Side-chain swaps in a nanobody against an Imm33 domain protein

The target is an immunity protein Imm33 domain-containing protein from Actinomycetes.

Target sequence: MEFIPNAGACLATLNVINRTGVVRWMVRVPSQMPADNGWQIMSHLDTTEYLNDLANWQIVDFNDLCAIEPALIGIWDMPVGSDLQIVRDDRIRIFDTPTGREIPVEAWYVPPDKRA

Starting nanobody, numbered sequentially along the chain: QVQLVESGGGMVQPGGSLRLSCAASGFIFIIYSMSWVRRAPGKGPEWVSTITSFFGFTSYAESVEGRFTISRDNAKNTLYLQMNSLKPEDTALYYCAKGRLTEDPDDYDYWGQGTQVTVSS

Backbone model:
Amino acid sequence: MEFIPNAGACLATLNVINRTGVVRWMVRVPSQMPADNGWQIMSHLDTTEYLNDLANWQIVDFNDLCAIEPALIGIWDMPVGSDLQIVRDDRIRIFDTPTGREIPVEAWYVPPDKRA
Amino acid sequence: QVQLVESGGGMVQPGGSLRLSCAASGFIFIIYSMSWVRRAPGKGPEWVSTITSFFGFTSYAESVEGRFTISRDNAKNTLYLQMNSLKPEDTALYYCAKGRLTEDPDDYDYWGQGTQVTVSS
Repeated sequence: MEFIPNAGACLATLNVINRTGVVRWMVRVPSQMPADNGWQIMSHLDTTEYLNDLANWQIVDFNDLCAIEPALIGIWDMPVGSDLQIVRDDRIRIFDTPTGREIPVEAWYVPPDKRA
Repeated sequence: QVQLVESGGGMVQPGGSLRLSCAASGFIFIIYSMSWVRRAPGKGPEWVSTITSFFGFTSYAESVEGRFTISRDNAKNTLYLQMNSLKPEDTALYYCAKGRLTEDPDDYDYWGQGTQVTVSS
């Protein structure tokens, strides 16, 4: 399913892709190839050692990850350099890791076909 | 806490080879680009080479292209620089540098203490 037009591909850990863990940490780096949108999507189970092993990562369609975790739609257009965490308590909240501040819902990306 | 420790420098004759290592700790190594920067006597810092996060694409200063090879071992948190066909102008203190997540080419978070490379006959 396509939530975001031309969203491209990203990197995600196997724990995200296989639904073994839930999405927890998202960082955006400069694109390294034409289809790469620069997002790196990590799960709450991913240890430092696990993350440093490239075998635990795959290139995947960003819209496919949005189907796994719809909150990823909201981060789509956040800039390169973004370092974000998702917290699930009484609701889904997204935080800027360096400052600890919550990203307000009104700042979340809304696909063009979902606006007015 | 981020630490970067360079090693492998020394004295070599022109045409010789050295392999530099940088042991990294205190951060998730695979996420960040890593660079080598050098400082020759009486000169400011000169960028030598960068290797990107994950896919490991490499880039080199024109003065070293074809002679130096940057690499990384993400499982060992280690950055390398293989230096071949060394010339006297390669004499410098070589630093390992950690990039930020941004695209700013001058935006390094941390530097090591450096390792000395001296090329003389």

All structures and outcomes here are computed from models of the binding interface rather than measured.

The first candidate swaps the binder's Ile31 to Pro in CDR1 and Leu101 to His in CDR3, and predicted binding is weaker than for the start. Ile31 originally rests against target Trp25, and Leu101 against target Val27 and Gly81. The variant cannot be placed reliably, so its contacts are unknown. Either swap may disturb nonpolar packing, and the start remains the running best.

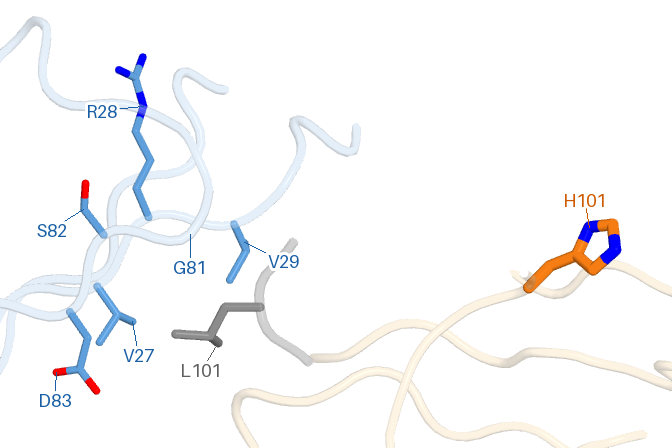
Leu101 to His, overlaid on the earlier pose, with the old side chain gray, the new one orange and target residues, including Val27, Val29 and Gly81, blue. The close-ups each come from a single predicted structure, whose polar contacts are dashed; a bond that most other predictions lack is treated as absent in the text.

Pairing Ile28 to Thr in CDR1 with Leu101 to His gives weaker predicted binding. Ile28 nestles among target Trp25, Thr48 and Leu51, a largely nonpolar patch that may suit a small, polar threonine poorly. With two swaps and no dependable model of the complex, neither can be singled out.

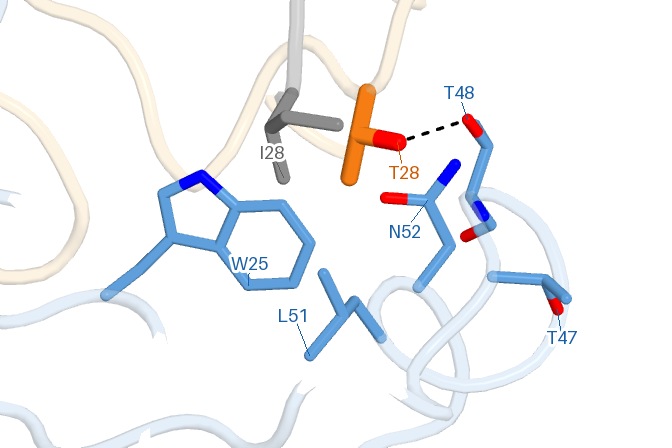
Ile28 to Thr beside target Trp25, Thr48 and Leu51.

With Gly56 to Glu in CDR2, predicted binding weakens. The glycine has no consistent contact with the target, and the variant's placement is uncertain, so contacts do not explain this. Glycine allows unusual backbone angles, which the loop may need.

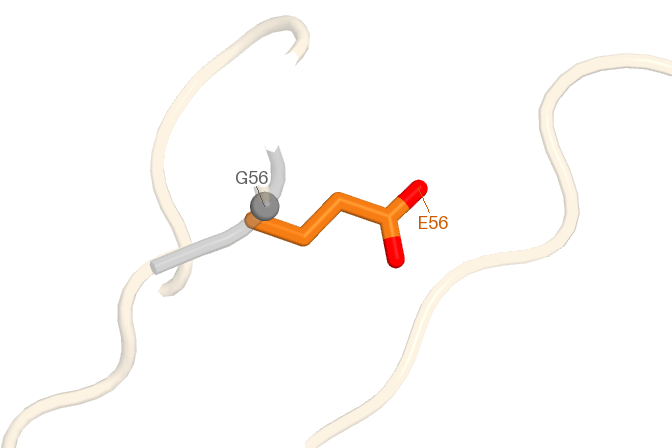
Gly56 to Glu, with no target residue near enough to draw.

The next candidate combines Ile31 to Leu with Leu101 to Met, and predicted binding is about the same. Leu31 keeps target Trp25 and adds Trp57. Met101 keeps target Val27, reaches Val29 and Asp83, and forms a backbone-to-backbone hydrogen bond with Gly81. These hydrophobic replacements seem tolerated together, but extra contacts need not bring an advantage, and neither swap is kept.

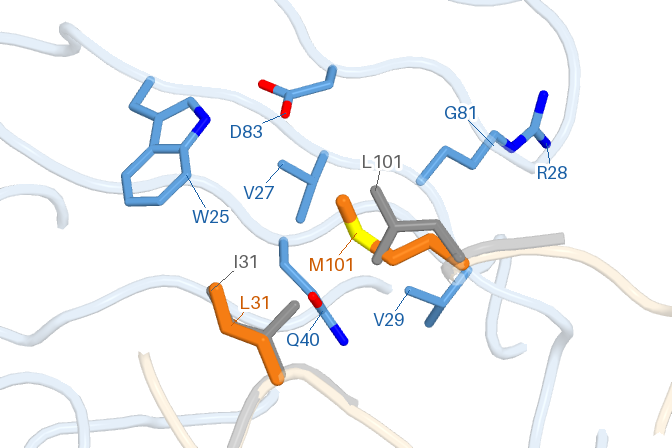
Ile31 to Leu and Leu101 to Met, with target Trp25, Val27, Val29, Gly81 and Asp83.

Swapping Ile28 to Asn alone makes predicted binding weaker. No reliable arrangement emerges for the variant, but a polar amide is plausibly a poor substitute for isoleucine against target Trp25, Thr48 and Leu51. Burying an amide costs its hydrogen bonds to water, and this patch probably offers little in return.

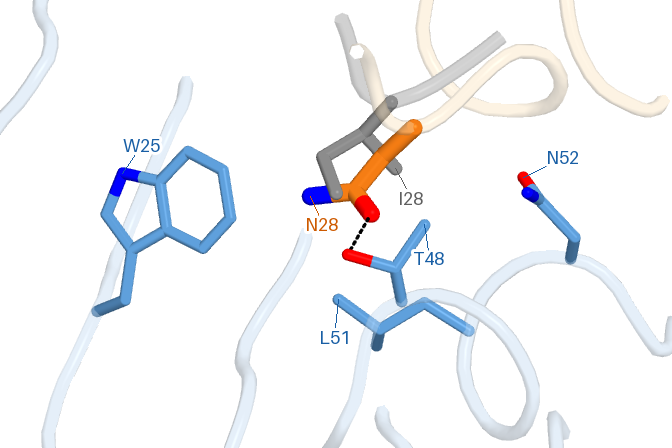
Ile28 to Asn near target Trp25, Thr48, Leu51 and Asn52.

In CDR3, Leu101 to Pro together with Thr102 to Ser makes predicted binding stronger. Pro101 retains target Val27 and Gly81, adds Val29, and hydrogen-bonds to Gly81 backbone to backbone. Ser102, like the threonine, only grazes target Pro30 and Val80, while binder Ile31 gains target Trp57. Proline may stiffen the loop in a useful shape, although its effect cannot be separated from the serine's. This candidate becomes the running best, and both swaps carry forward.

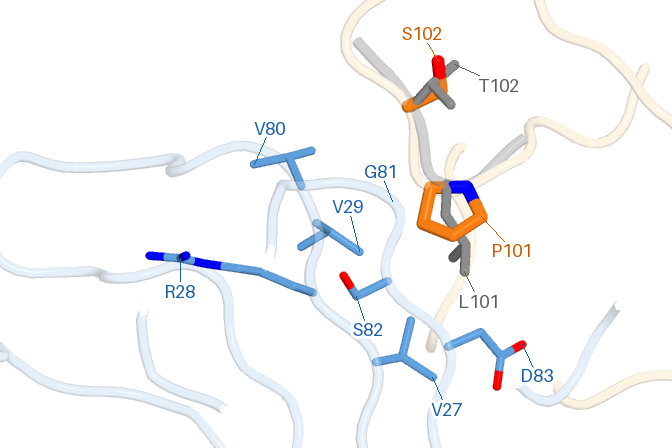
Leu101 to Pro and Thr102 to Ser, with target Val27, Val29, Val80 and Gly81.

Phe29 to Arg in CDR1 and Thr52 to Asn in CDR2 come next, and predicted binding is weaker than for the running best. Before the swaps, the Phe29 backbone hydrogen-bonds to target Asn52, and binder Thr52 to target Gln32. The new contacts are uncertain. Arginine could unsettle the shape of CDR1, or asparagine could have the wrong geometry for the bond to Gln32.

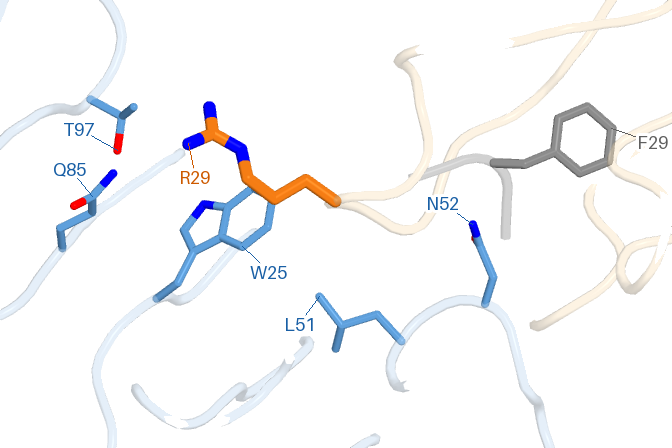
Phe29 to Arg, overlaid on the earlier pose, near target Trp25, Leu51 and Asn52.

For Ile31 to Met with Phe54 to Trp in CDR2, the prediction is weaker binding. Met31 keeps target Trp25 but trades Trp57 for Val27 and Met42. Trp54 preserves the phenylalanine's contacts with target Leu11, Gln40 and Trp57, adding target Leu54 and a hydrogen bond to Gln40. Binder Asn74 also gains a backbone hydrogen bond to target Asn52. These gains do not account for the result, though the larger ring or more flexible methionine may carry a cost.

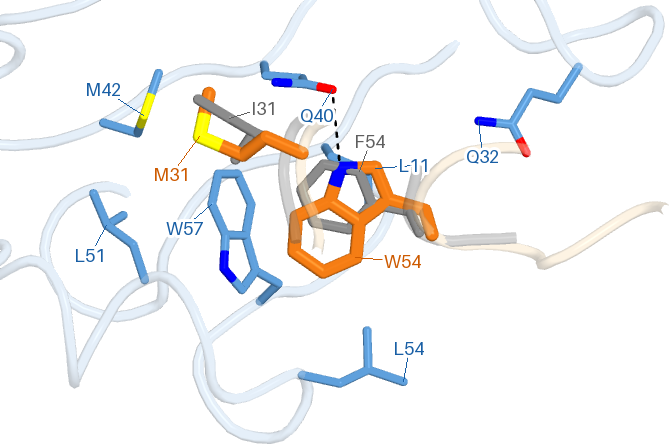
Ile31 to Met and Phe54 to Trp among target Leu11, Gln40, Met42, Leu54 and Trp57.

Glu103 to Tyr in CDR3 leaves predicted binding essentially unchanged. Glutamate lies against target Pro30 and Val80, whereas tyrosine keeps only Val80, and binder Ile31 loses target Trp25. The negative charge therefore appears dispensable, but the running best stays as it is.

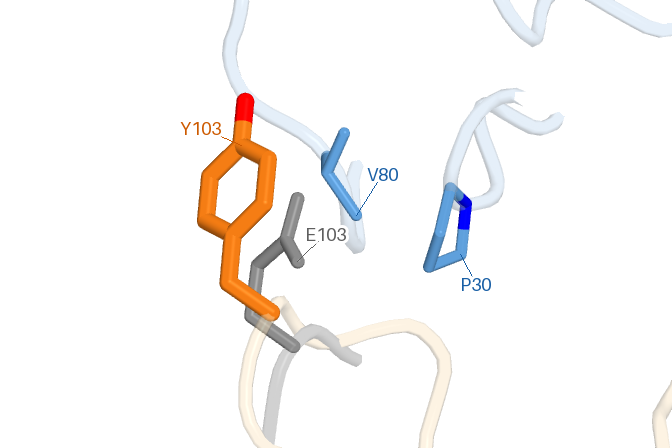
Glu103 to Tyr beside target Pro30 and Val80.

After the swap of Phe55 to Lys in CDR2, predicted binding is much weaker. The phenyl ring sits against target Leu11, Gln32, Met33 and Ile59, a mostly hydrophobic surface. The lysine variant has no trustworthy placement, but it likely suffers from losing that broad ring and bringing a charge to nonpolar neighbours.

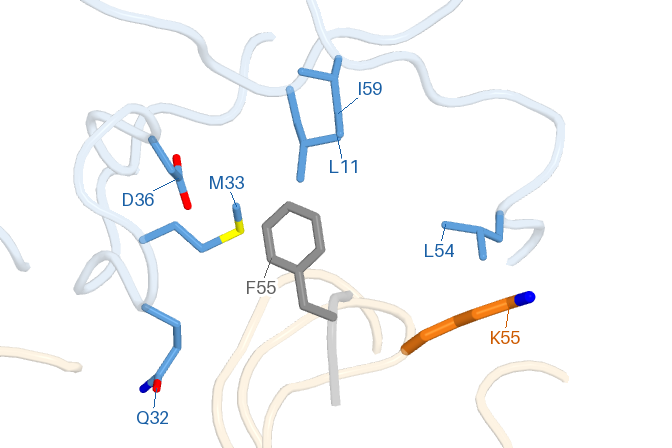
Phe55 to Lys among target Leu11, Gln32, Met33 and Ile59.

Another CDR2 candidate carries Phe55 to Val and Phe57 to Ser, and its predicted binding is weaker. Both rings normally cover target Gln32 and Met33, with Phe55 extending to target Leu11 and Ile59. Where the replacements sit is unresolved, but such short side chains probably leave part of this surface uncovered.

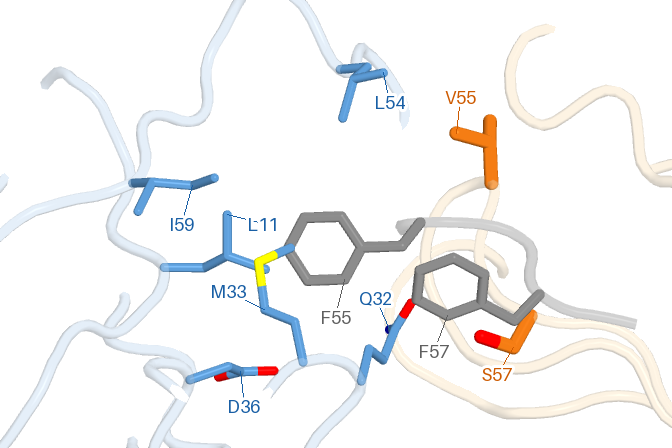
Phe55 to Val and Phe57 to Ser, with target Leu11, Gln32, Met33 and Ile59.

In CDR1, Ile28 to Tyr plus Ile30 to Trp weakens predicted binding sharply. Ile28 occupies the target's Trp25 patch, while Ile30 leans on target Asn52 and Leu54 and makes a backbone hydrogen bond to that asparagine. The modelling settles on no convincing complex. One or both aromatic rings may be too bulky for spaces that suit isoleucine.

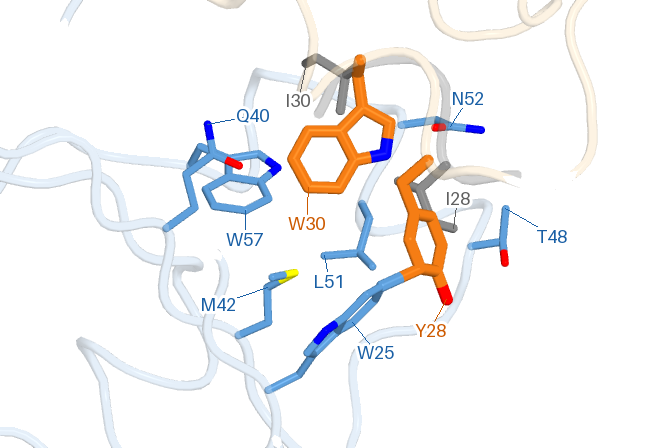
Ile28 to Tyr and Ile30 to Trp near target Trp25, Thr48, Leu51 and Asn52.

Combining Ile31 to Thr with Glu103 to Met gives far weaker predicted binding. In the running best, Ile31 meets target Trp25 and Trp57, and Glu103 meets target Pro30 and Val80. The variant's contacts cannot be assigned. Since position 103 tolerates tyrosine, a polar threonine beside the tryptophans is the likelier problem, though this pair does not isolate it.

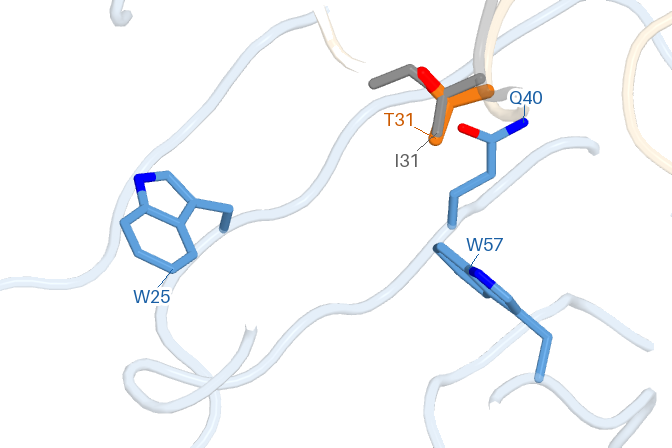
Ile31 to Thr beside target Trp25, Gln40 and Trp57.

With Gly99 to Asn in CDR3, predicted binding is stronger. Neither residue touches the target consistently, and binder Glu103 loses its contact with target Pro30, so the contacts offer no explanation. An effect on loop shape is possible. Asn99 joins Pro101 and Ser102 in the running best.

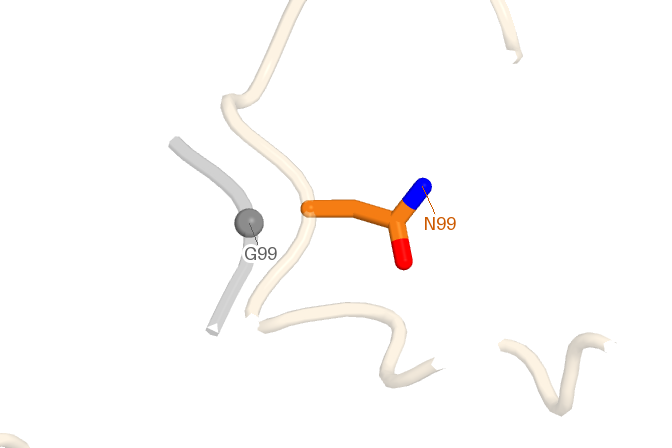
Gly99 to Asn, with no target residue close enough to show.

Swapping the binder's Phe54 to Leu strengthens predicted binding. The leucine keeps target Leu11, Gln40 and Trp57 but gives up target Leu54. Nearby, binder Ile31 gains packing with target Met42 and a backbone hydrogen bond to target Gln40, and binder Ser53 also hydrogen-bonds to that glutamine. Pro101 no longer rests on target Gly81. A smaller hydrophobic side chain may let CDR1 and CDR2 settle around Gln40, an idea consistent with the earlier Trp54 candidate. The leucine is carried into the running best.

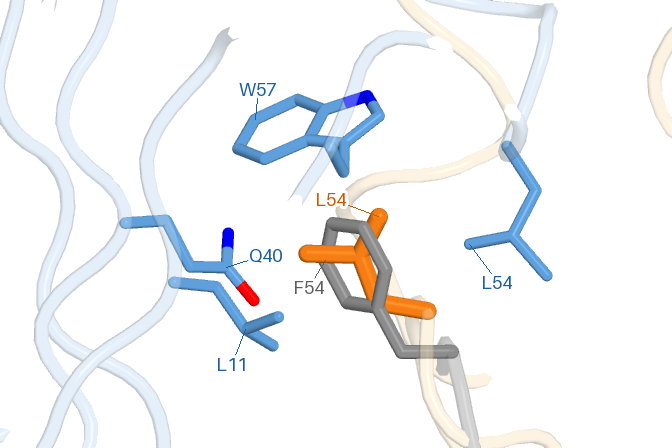
Binder Phe54 to Leu among target Leu11, Gln40, Leu54 and Trp57.

A candidate with Ile31 to Leu and Pro101 to Tyr has much weaker predicted binding. Ile31 now engages target Trp25, Met42, Trp57 and Gln40, and Pro101 lies against target Val29. The variant cannot be positioned with confidence. Because Leu31 is tolerated in an earlier pair, suspicion falls on tyrosine's bulk or the loss of proline's rigidity, but the surroundings of position 31 have changed too.

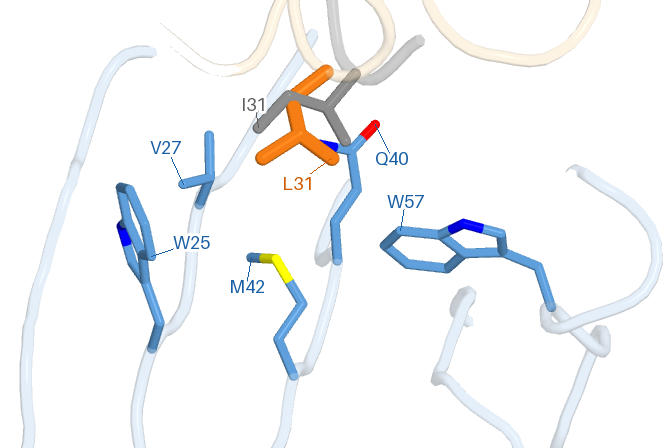
Ile31 to Leu near target Trp25, Gln40, Met42 and Trp57.

When Ile30 to Val accompanies Ser102 to Arg, predicted binding is far weaker. Ile30 contacts target Asn52 and Leu54, while Ser102 only brushes target Pro30 and Val80. Valine might leave a gap, or the long, charged arginine might fit badly beside those nonpolar residues. Without a reliable structure, the cause stays open, and neither swap is kept.

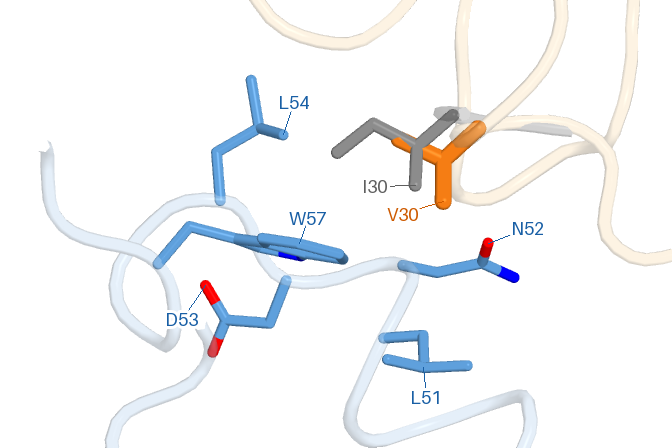
Ile30 to Val beside target Asn52, Asp53 and Leu54.

The best design overall carries Phe54 to Leu, Gly99 to Asn, Leu101 to Pro and Thr102 to Ser. Its predicted binding is much stronger than the start's, and its interface is modelled with moderate confidence.

Final sequence: QVQLVESGGGMVQPGGSLRLSCAASGFIFIIYSMSWVRRAPGKGPEWVSTITSLFGFTSYAESVEGRFTISRDNAKNTLYLQMNSLKPEDTALYYCAKNRPSEDPDDYDYWGQGTQVTVSS

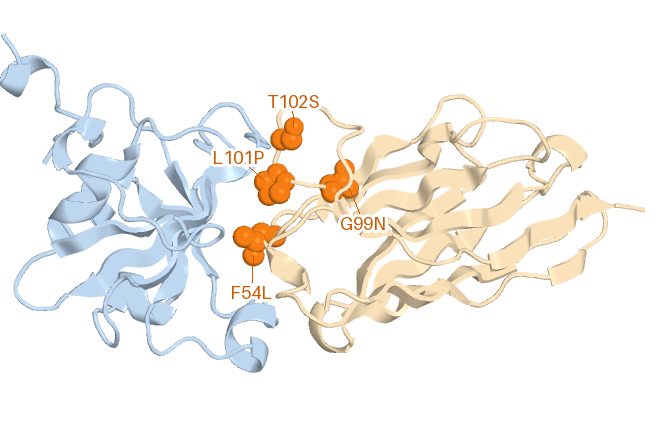
The whole final complex, with the target pale blue, the binder pale orange and side chains that differ from the start as orange spheres.

Against this target, the predictions favor closely fitted hydrophobic side chains supported by hydrogen bonds. In CDR1, that means Ile28 against target Trp25, Thr48 and Leu51, Ile30 against target Asn52 and Leu54, and Ile31 against target Trp25, Met42 and Trp57. In CDR2, they favor leucine at 54 beside target Leu11, Gln40 and Trp57, and aromatic rings at 55 and 57 over target Gln32 and Met33. Binder Thr52 and Ser53 hydrogen-bond to target Gln32, Ser53 and Ile31 to target Gln40, and Ile30 and framework Asn77 to target Asn52. CDR3 touches less of the target and does best with Asn99 and the Pro101 and Ser102 pair, the proline resting on target Val29.

Single swaps argue against a polar amide at binder position 28, lysine at 55 and glutamate in place of Gly56. Paired swaps suggest, less certainly, avoiding bulky rings at 28, 30 and 101, tryptophan at 54, proline or threonine at 31, small side chains at 55 and 57, and valine at 30 together with arginine at 102.